Tuning a nanobody against a YjgF-like protein

The starting design is a nanobody (VHH) of 121 residues with no settled position on its target, a YjgF-like protein from the leotiomyceta fungi. The modelling cannot place it reliably, so there are no contacts to describe yet. All the structures here, and every gain, loss or tie, are computed estimates rather than measurements.

The target sequence, which may be one domain of the protein: MLLRFTQSQAIKSPGHVWLSGQIPADAEGNLIKGSMTEQAQAIIKNTEAILLEAGSSLEYVVKVVVYVKDAKVMPEFAAVYDPAFPHKPARSMVEVSSLPAGVDIQVDFIAVTMSPNL

The starting binder: QVQLQESGGGLVQAGGSLRLSCAASGRFSGILRMGWYRQAPGKERELVATILAFGITKYADSVRGRFTIARDNAKNTVYLQMNSLNPEDTAVYYCNARLYDDDLRRFGDYWGQGTQVTVSS

Modelled complex:
């Protein structure tokens, strides 16, 4: 089984997993263009899957950076995010002029692992 | 204090179906994982099924295709639909959840008291 340890989706280092920016996409890579709720759900679902493969989970996330095109979406994002991260990892939010593929939101995650990294 | 309450166990003939439920109550802020384990007399407790916060599921090989786990987030309840039951499924079924306990301010694992499932031949 693999990641994919050498893939750009995530990089493992001793005790940590560094995820590439997560955009709202389905499992096939197609963009989710629905509500901010649907987009946040897709981002966090994909993140959970990547973390699980890397020997981690949402509870081990320690840092989050949220990039949005319009900060007015943050309450809707938070309504999905807050129940998934009750331990309140360190989080920053940045409003930006553009994002890859023209998405409205991208999120960076850093987590710790229970397994050794390469 | 967090509690898990199972229901839905009982006696059923082989080939039948049962649906187990488990509701979490208490002061908690999120459920990372819920699931079912079972323990037959003289055997070790074994995983049956789990479901993660955003829907990733895992099943023991012995139940794959016959059992379905589902979660109602509004009710903090997990269900196990058990179809095509056979006598080897006889066991006490335990609900398990990993959740963020608001009183302890950390993630913890919680277990129900168990519900008996008996499948007669």
């Amino acid at each position: 089984m693999l990641l994919r340890f050498t893939q750009s989706q995530a990089i493992k280092s001793p005790g940590h997993v560094w995820l590439s920016g997560q955009i709202p996409a389905d499992a096939e890579g197609n963009l989710i263009k629905g509500s901010m709720t649907e987009q946040a759900q897709a981002i966090i679902k994909n993140t959970e899957a990547i973390l699980l493969e890397a020997g981690s989970s949402l509870e081990y996330v320690v840092k989050v950076v949220v990039y949005v095109k319009d900060a007015k979406v943050m309450p809707e994002f938070a309504a999905v995010y807050d129940p998934a991260f009750p331990h309140k990892p360190a989080r920053s939010m940045v409003e930006v002029s553009s994002l890859p593929a023209g998405v409205d939101i991208q999120v960076d995650f850093i987590a710790v692992t229970m397994s050794p990294n390469l | 204090q967090v509690q898990l309450q199972e229901s839905g166990g009982g006696l059923v003939q082989a080939g039948g179906s049962l649906r187990l439920s488990c509701a979490a109550s208490g002061r908690f802020s999120g459920i990372l994982r819920m699931g079912w384990y079972r323990q037959a007399p003289g055997k070790e407790r074994e995983l049956v099924a789990t479901i993660l916060a955003f829907g990733i599921t895992k099943y023991a090989d012995s139940v794959r295709g016959r059992f379905t786990i589902a979660r109602d987030n509004a009710k903090n309840t997990v269900y196990l639909q058990m179809n095509s039951l056979n006598p080897e499924d006889t066991a006490v079924y335990y609900c398990n959840a990993r959740l963020y306990d608001d009183d302890l301010r950390r993630f913890g694992d919680y277990w129900g008291q168990g519900t008996q499932v008996t499948v007669s031949s």

Residues are numbered sequentially along each chain, not by an antibody scheme. Each step mutates the running best, initially the starting design, and is compared with it.

What happens to binding when the binder carries Tyr100Gln? This replaces an aromatic CDR3 residue, whose partners are unknown, with a polar amide.

Prediction: binding probably deteriorates. The variant cannot be placed reliably either, so contacts offer no explanation. Tyr100 stays.

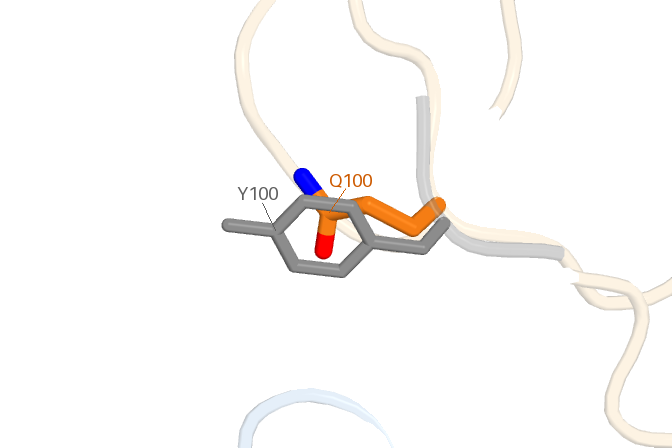
Tyr100Gln with the old binder laid onto the new pose, the old side chain gray and the new one orange; target residues, blue in these close-ups, are too distant to be drawn. Here and below, any dashes link polar atoms that lie close in one sampled model; the description keeps to bonds found in a majority of the models.

Does Phe107Arg lose or gain affinity relative to the running best? It trades another CDR3 ring with no known partners for a positive charge.

Prediction: it loses affinity. The binder's position is still uncertain, leaving the cause open, and Phe107 is kept.

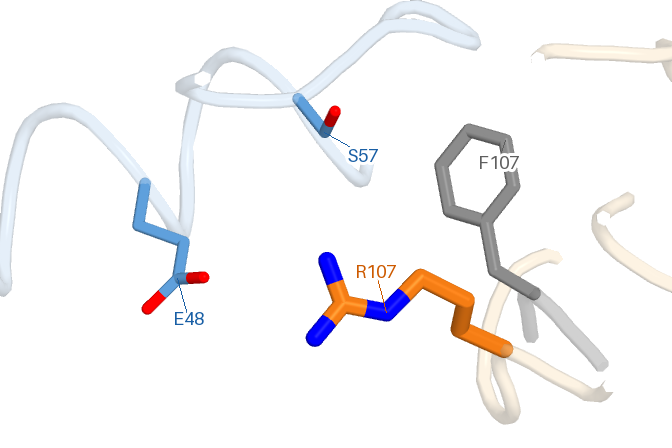
Phe107Arg with target Glu48 and Ser57, the old binder laid onto the new pose.

Is Tyr100Arg likely to make the binder stickier? The same unplaced tyrosine now becomes a long, charged residue.

Prediction: no, likely less sticky. Again there is no dependable pose. Both polar replacements fall short, which suggests the ring is useful, and it remains.

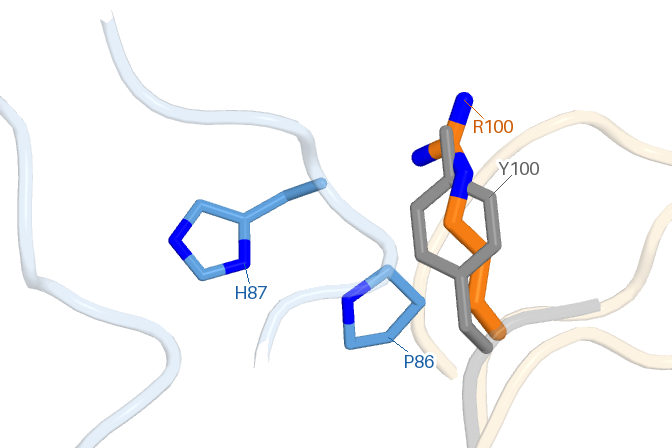
Tyr100Arg with target Pro86 and His87.

How does binding respond to Ala53Val? This adds a little branched bulk to a CDR2 residue with no established contacts.

Prediction: binding probably stays level. The complex remains too uncertain to interpret, and the starting design is still the running best.

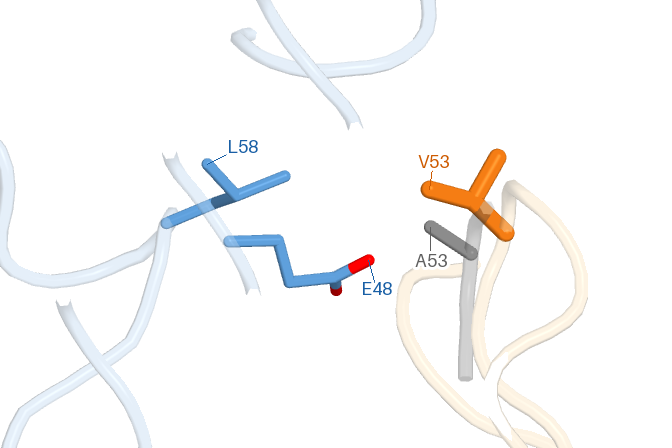
Ala53Val with target Glu48 and Leu58.

Does Leu52Phe gain or lose affinity? The binder's Leu52, also in CDR2 and without known partners, becomes aromatic.

Prediction: it gains a great deal, and the binder now has a credible pose. Phe52 rests against the target's own Leu52, a helix residue that happens to share its number. A broad, rigid ring plausibly covers this hydrophobic spot better than leucine does, helping to seat CDR2. Leu52Phe is carried forward.

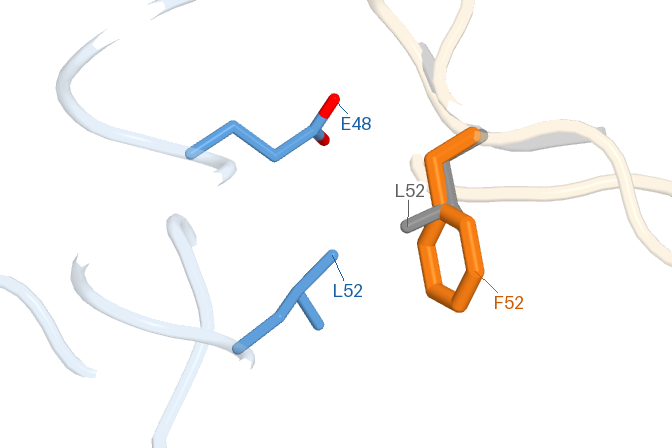
The binder's Leu52Phe with target Glu48 and Leu52.

Would Arg98Lys make the binder stickier? In the running best, CDR3's Arg98 lies against target Glu59 and forms a salt bridge with it.

Prediction: no, likely less sticky. Lysine keeps both the contact and the salt bridge, so these do not explain the loss. Arginine's flat guanidinium group may simply engage the carboxylate better than a single amine can. Arg98 stays.

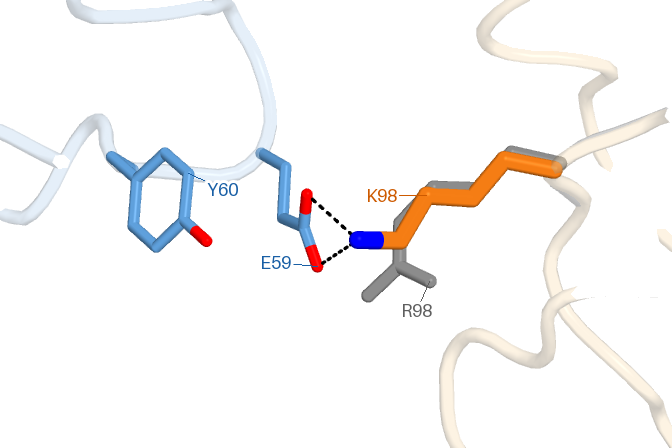
Arg98Lys with target Glu59 and Tyr60.

What does Phe54Trp do to binding? The binder's Phe54, in CDR2, nestles among target Ile44, Lys45, Leu58 and Ala84, while its backbone hydrogen-bonds to Glu48.

Prediction: binding probably deteriorates sharply. The binder can no longer be placed with confidence. Tryptophan's double ring is presumably too large for the space among these helix residues, and the mutation is dropped.

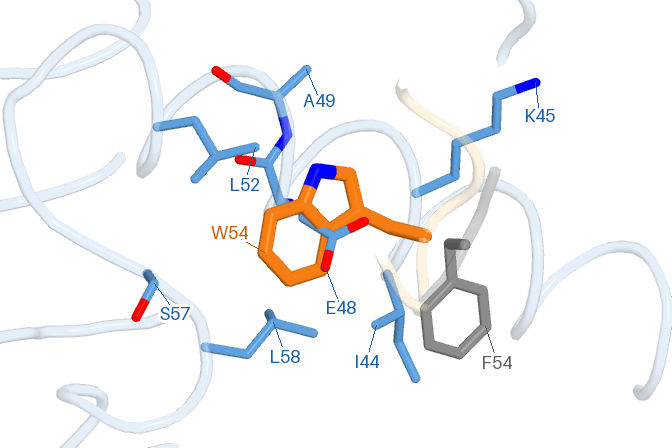
Phe54Trp laid onto the earlier design's pose, with target residues including Ile44, Lys45, Glu48 and Leu58.

Is affinity lost or gained with Phe107Gly? This removes a binder ring that now leans on target Glu59 and the loop residues Pro86 and His87.

Prediction: it is lost. Glycine only grazes Glu59 and leaves the loop behind, and a new contact between binder Ile56 and target Lys45 does not compensate. Proline and histidine both offer good surfaces for an aromatic partner, which may be why neither glycine nor arginine matches Phe107. The ring stays.

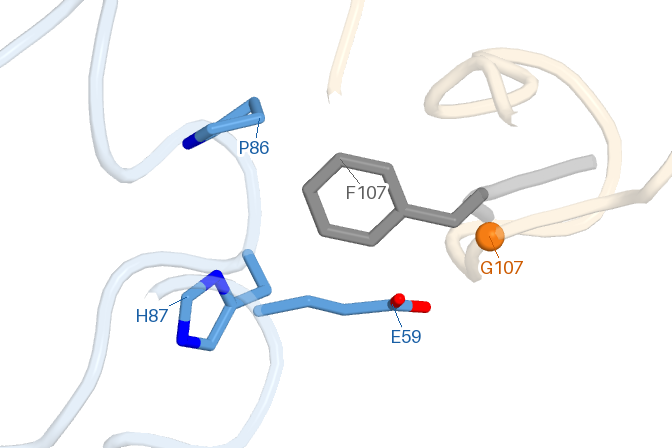
Phe107Gly with target Glu59, Pro86 and His87.

Is the binder likely to be stickier with Phe52Asp? The ring that sits on target Leu52 becomes a short, acidic side chain.

Prediction: no, likely far less sticky. The pose becomes unreliable. Aspartate probably fails to cover the leucine, and it would bring a negative charge near target Glu48. Phe52 is retained.

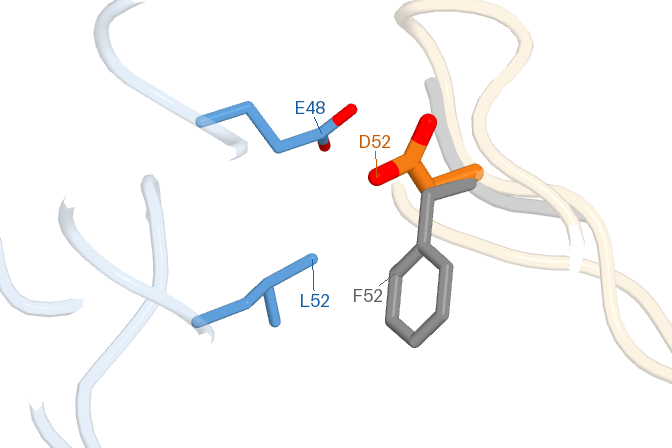
Phe52Asp laid onto the earlier design's pose, with target Glu48 and Leu52.

What happens when the binder carries Phe54Met? A flexible, sulfur-containing chain replaces the ring that touches target Ile44, Lys45, Leu58 and Ala84.

Prediction: binding probably improves. Met54 gives up Leu58 and Ala84 but lies along Gln41, Ile44, Lys45 and Glu48, keeping the backbone hydrogen bond to Glu48. These residues line one face of a helix, which a slender hydrophobic chain may follow more closely than a ring. Phe54Met joins Leu52Phe in the running best.

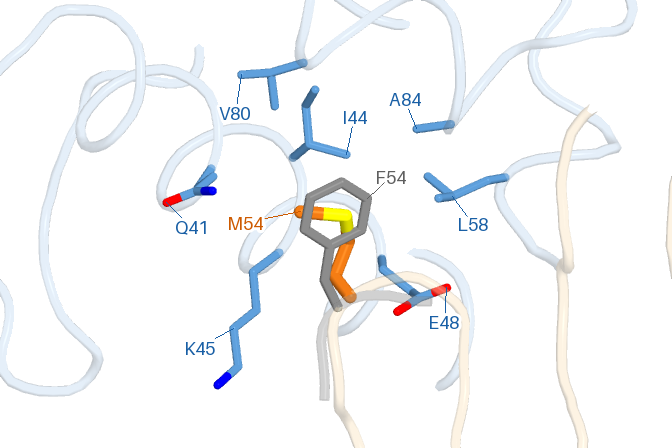
Phe54Met with target residues including Gln41, Ile44, Lys45, Glu48 and Leu58.

Does the Ala53Arg variant lose or gain affinity? The binder's Ala53 contributes a backbone hydrogen bond to target Glu48.

Prediction: it loses affinity. Arginine keeps that bond, reaches Leu58, Pro83 and Ala84, and even hydrogen-bonds to the backbone of Pro83. The extra contacts do not account for a loss, but confining a long, charged chain in largely nonpolar surroundings may cost more than it returns. Ala53 stays.

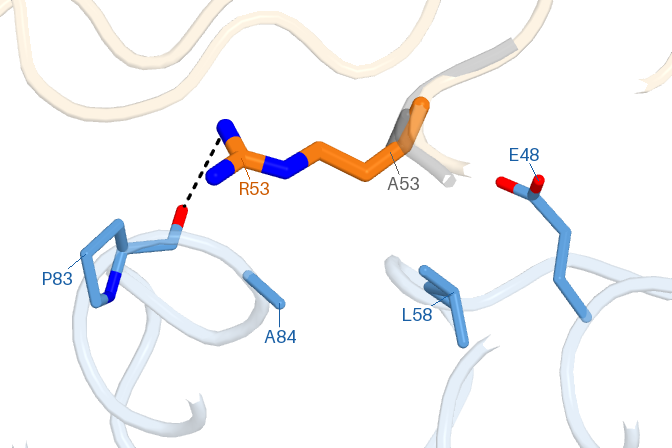
Ala53Arg with target Glu48, Leu58, Pro83 and Ala84.

Could Phe52Glu make the binder stickier? In the current running best, Phe52 touches both Glu48 and Leu52 of the target.

Prediction: no, likely much less sticky. Glutamate reaches the same residues but puts its negative charge close to that of Glu48, and binder Met54 stops resting against Glu48. Repulsion is the likely culprit, consistent with the aspartate result. The mutation is discarded.

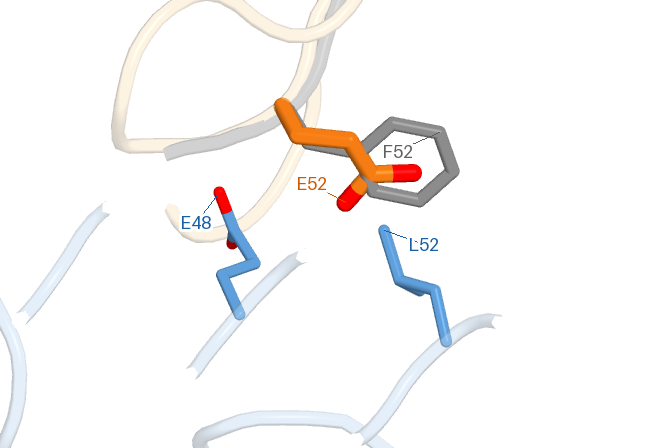
Phe52Glu with target Glu48 and Leu52.

How does binding change with Phe52Pro? The same ring, against target Glu48 and Leu52, gives way to a compact residue that constrains the backbone.

Prediction: binding probably deteriorates severely. No trustworthy pose remains. Proline is uncharged, so avoiding repulsion seems insufficient: it lacks phenylalanine's reach and may also distort CDR2. Phe52 stays.

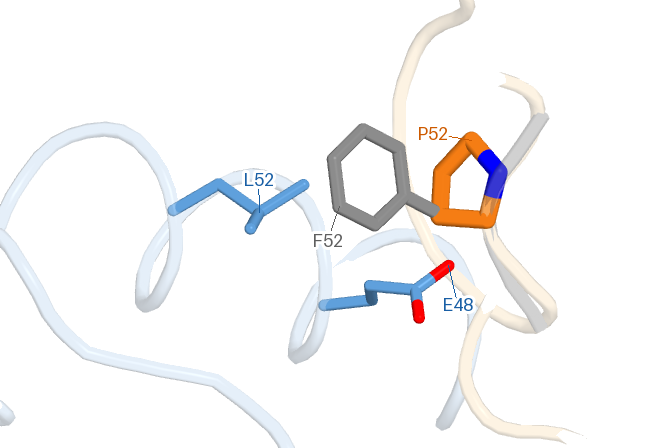
Phe52Pro laid onto the earlier design's pose, with target Glu48 and Leu52.

Does Ile56Gln raise or lower affinity? The binder's Ile56, in CDR2, sits against target Lys45, Glu48, Ala49 and Leu52.

Prediction: it lowers affinity greatly. Glutamine still meets Glu48, Ala49 and Leu52 but loses Lys45. Alanine, leucine and the carbon stems of the charged residues form a greasy patch, probably a poor home for an amide that would rather be in water. Ile56 is kept.

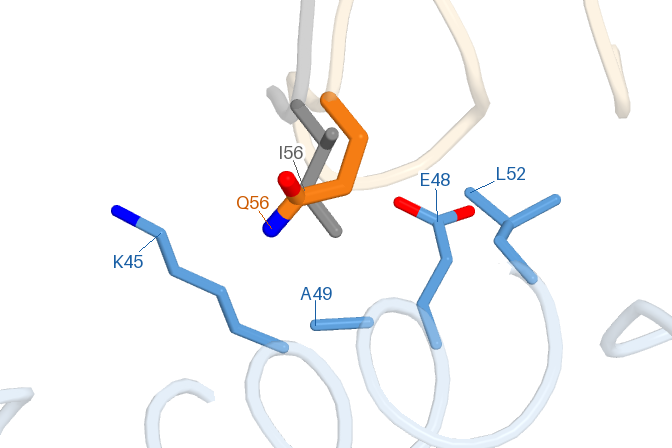
Ile56Gln with target Lys45, Glu48, Ala49 and Leu52.

Is Gly55Val likely to make the binder stickier? Gly55 lies between the binder's Met54 and Ile56 and only brushes target Glu48.

Prediction: no, likely far less sticky. The model loses its clear placement of the binder. Glycine can adopt backbone angles that valine strongly resists, so it may be shaping the turn that presents its neighbors to the target. Gly55 remains.

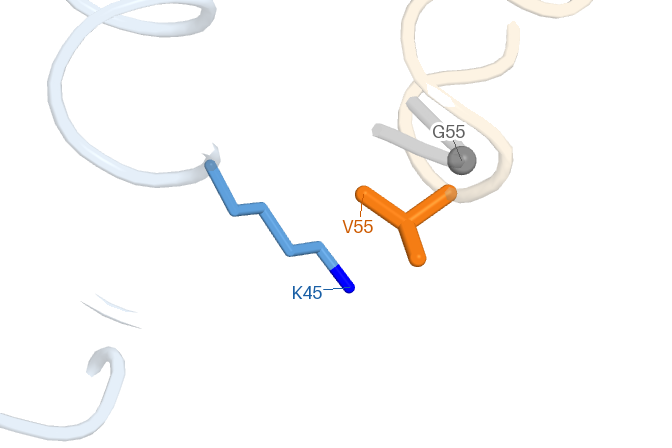
Gly55Val laid onto the earlier design's pose, with target Lys45.

What happens to binding with Leu32Arg? The binder's Leu32, in CDR1, contacts target Leu58 and Glu59.

Prediction: binding probably deteriorates. Arginine leaves Leu58 and lies against Ser57 and Glu59, hydrogen-bonding to the first and forming a salt bridge with the second. These look favorable and do not explain the result. Perhaps a second large cation crowds Glu59, already the partner of binder Arg98. The running best is unchanged.

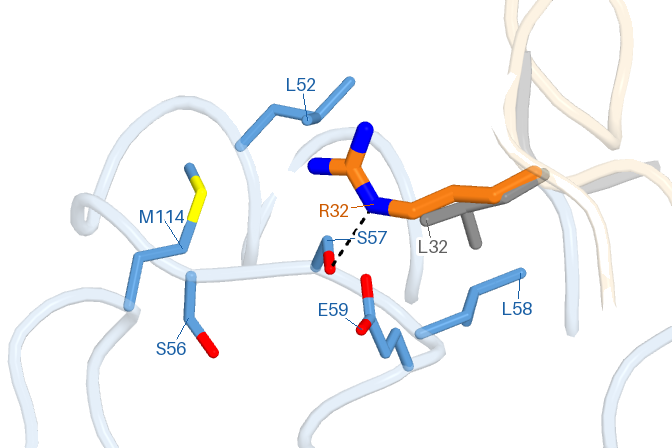
Leu32Arg with target residues including Ser57, Leu58 and Glu59.

Does the Leu32Ser variant lose or gain affinity? The same leucine, against target Leu58 and Glu59, becomes a small residue bearing a hydroxyl.

Prediction: it gains affinity. Serine trades leucine's nonpolar contacts for a hydrogen bond to Glu59. Taken with the arginine result, this suggests the site suits a compact, neutral donor that can serve the carboxylate without crowding it. Leu32Ser is carried forward alongside Leu52Phe and Phe54Met.

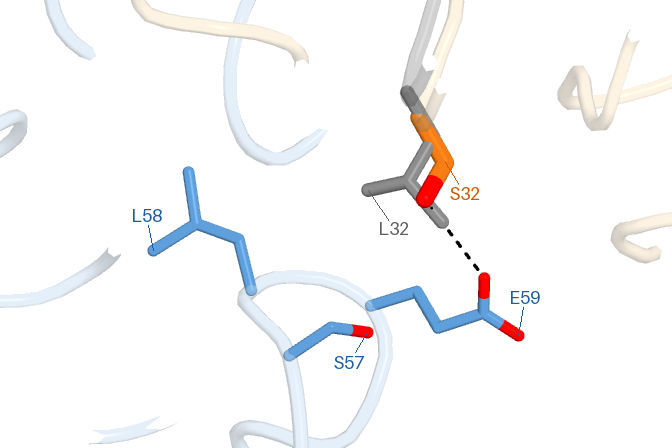
Leu32Ser with target Ser57, Leu58 and Glu59.

Would Met54Leu make the binder stickier? Its Met54 runs along target Gln41, Ile44, Lys45 and Glu48.

Prediction: no, likely less sticky. Leucine retains Ile44, Lys45 and the backbone hydrogen bond to Glu48, but no longer lies against Gln41 or Glu48. Being shorter and branched, it probably cannot trace the helix as methionine does. Met54 stays.

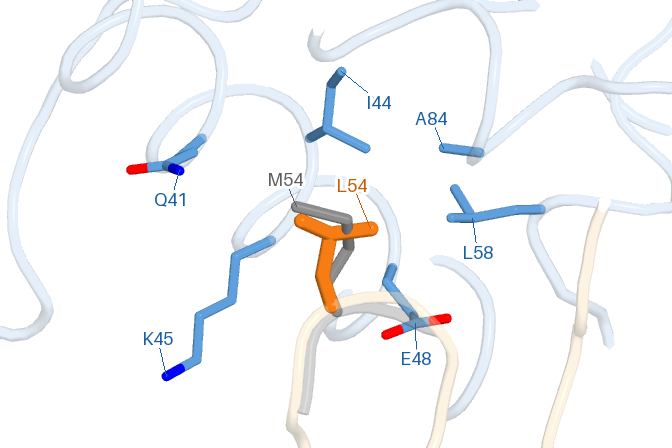
Met54Leu with target residues including Gln41, Ile44, Lys45 and Glu48.

What happens to binding when the binder carries Met54Arg? The chain lying along target Gln41, Ile44, Lys45 and Glu48 becomes longer and positively charged.

Prediction: binding probably deteriorates steeply. Arginine still touches Ile44, Lys45 and Glu48 and keeps the backbone hydrogen bond, but Gln41 is lost, the binder shifts, and its Ile56 parts from target Lys45. A positive charge beside hydrophobic Ile44 and like-charged Lys45 is probably unwelcome, however flexible the chain. The mutation is not kept.

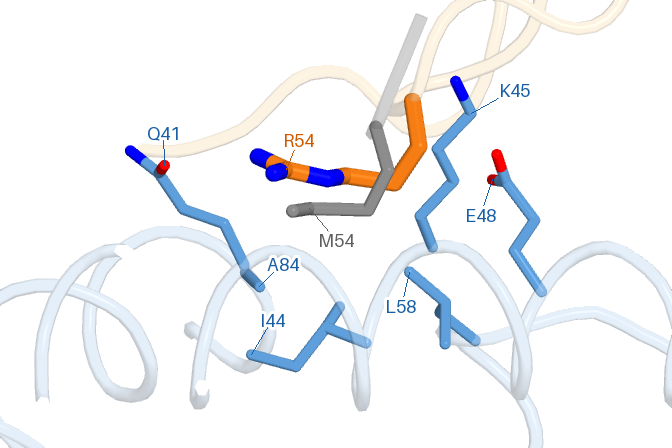
Met54Arg with target residues including Gln41, Ile44, Lys45 and Glu48.

The best design overall carries Leu32Ser, Leu52Phe and Phe54Met. It is predicted to bind far better than the start, and its interface is modelled with confidence.

Its sequence: QVQLQESGGGLVQAGGSLRLSCAASGRFSGISRMGWYRQAPGKERELVATIFAMGITKYADSVRGRFTIARDNAKNTVYLQMNSLNPEDTAVYYCNARLYDDDLRRFGDYWGQGTQVTVSS

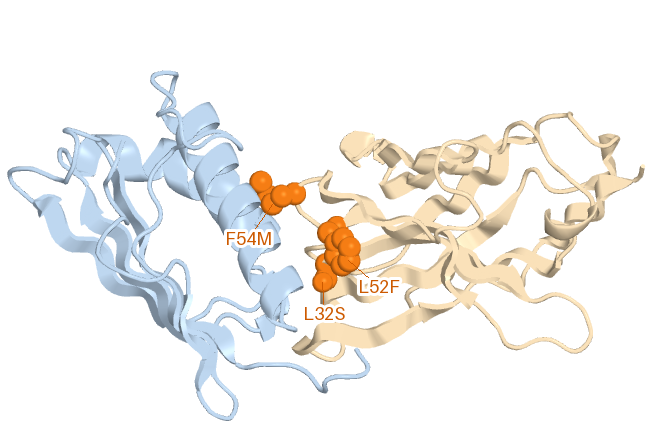
The whole final complex, with the target pale blue, the binder pale orange and the side chains that differ from the start as orange spheres.

What does this target want from a binder? The predictions favor a hydrophobic CDR2 laid against the target helix running from Gln41 to Leu52. That means an aromatic ring at binder position 52 over target Leu52, a slim, uncharged methionine at 54 along Gln41, Ile44, Lys45 and Glu48, and isoleucine at 56 against Lys45, Glu48, Ala49 and Leu52. Position 53 appears to prefer a small residue and 55 a glycine, while the backbone at 53 and 54 hydrogen-bonds to Glu48.

Beyond that helix, the predictions favor giving target Glu59 a salt bridge from binder Arg98 and a hydrogen bond from a small residue such as Ser32. The target's Pro86 and His87 are best met, among the options tried, by the aromatic rings of binder Tyr100 and Phe107.

The predictions argue against acids or proline at binder position 52, an oversized ring, a shorter branched chain or a positive charge at 54, valine at 55, a polar amide at 56, and stripping the rings from CDR3. They also discourage adding arginine at 32 or 53, where it makes new polar contacts yet is still expected to weaken binding.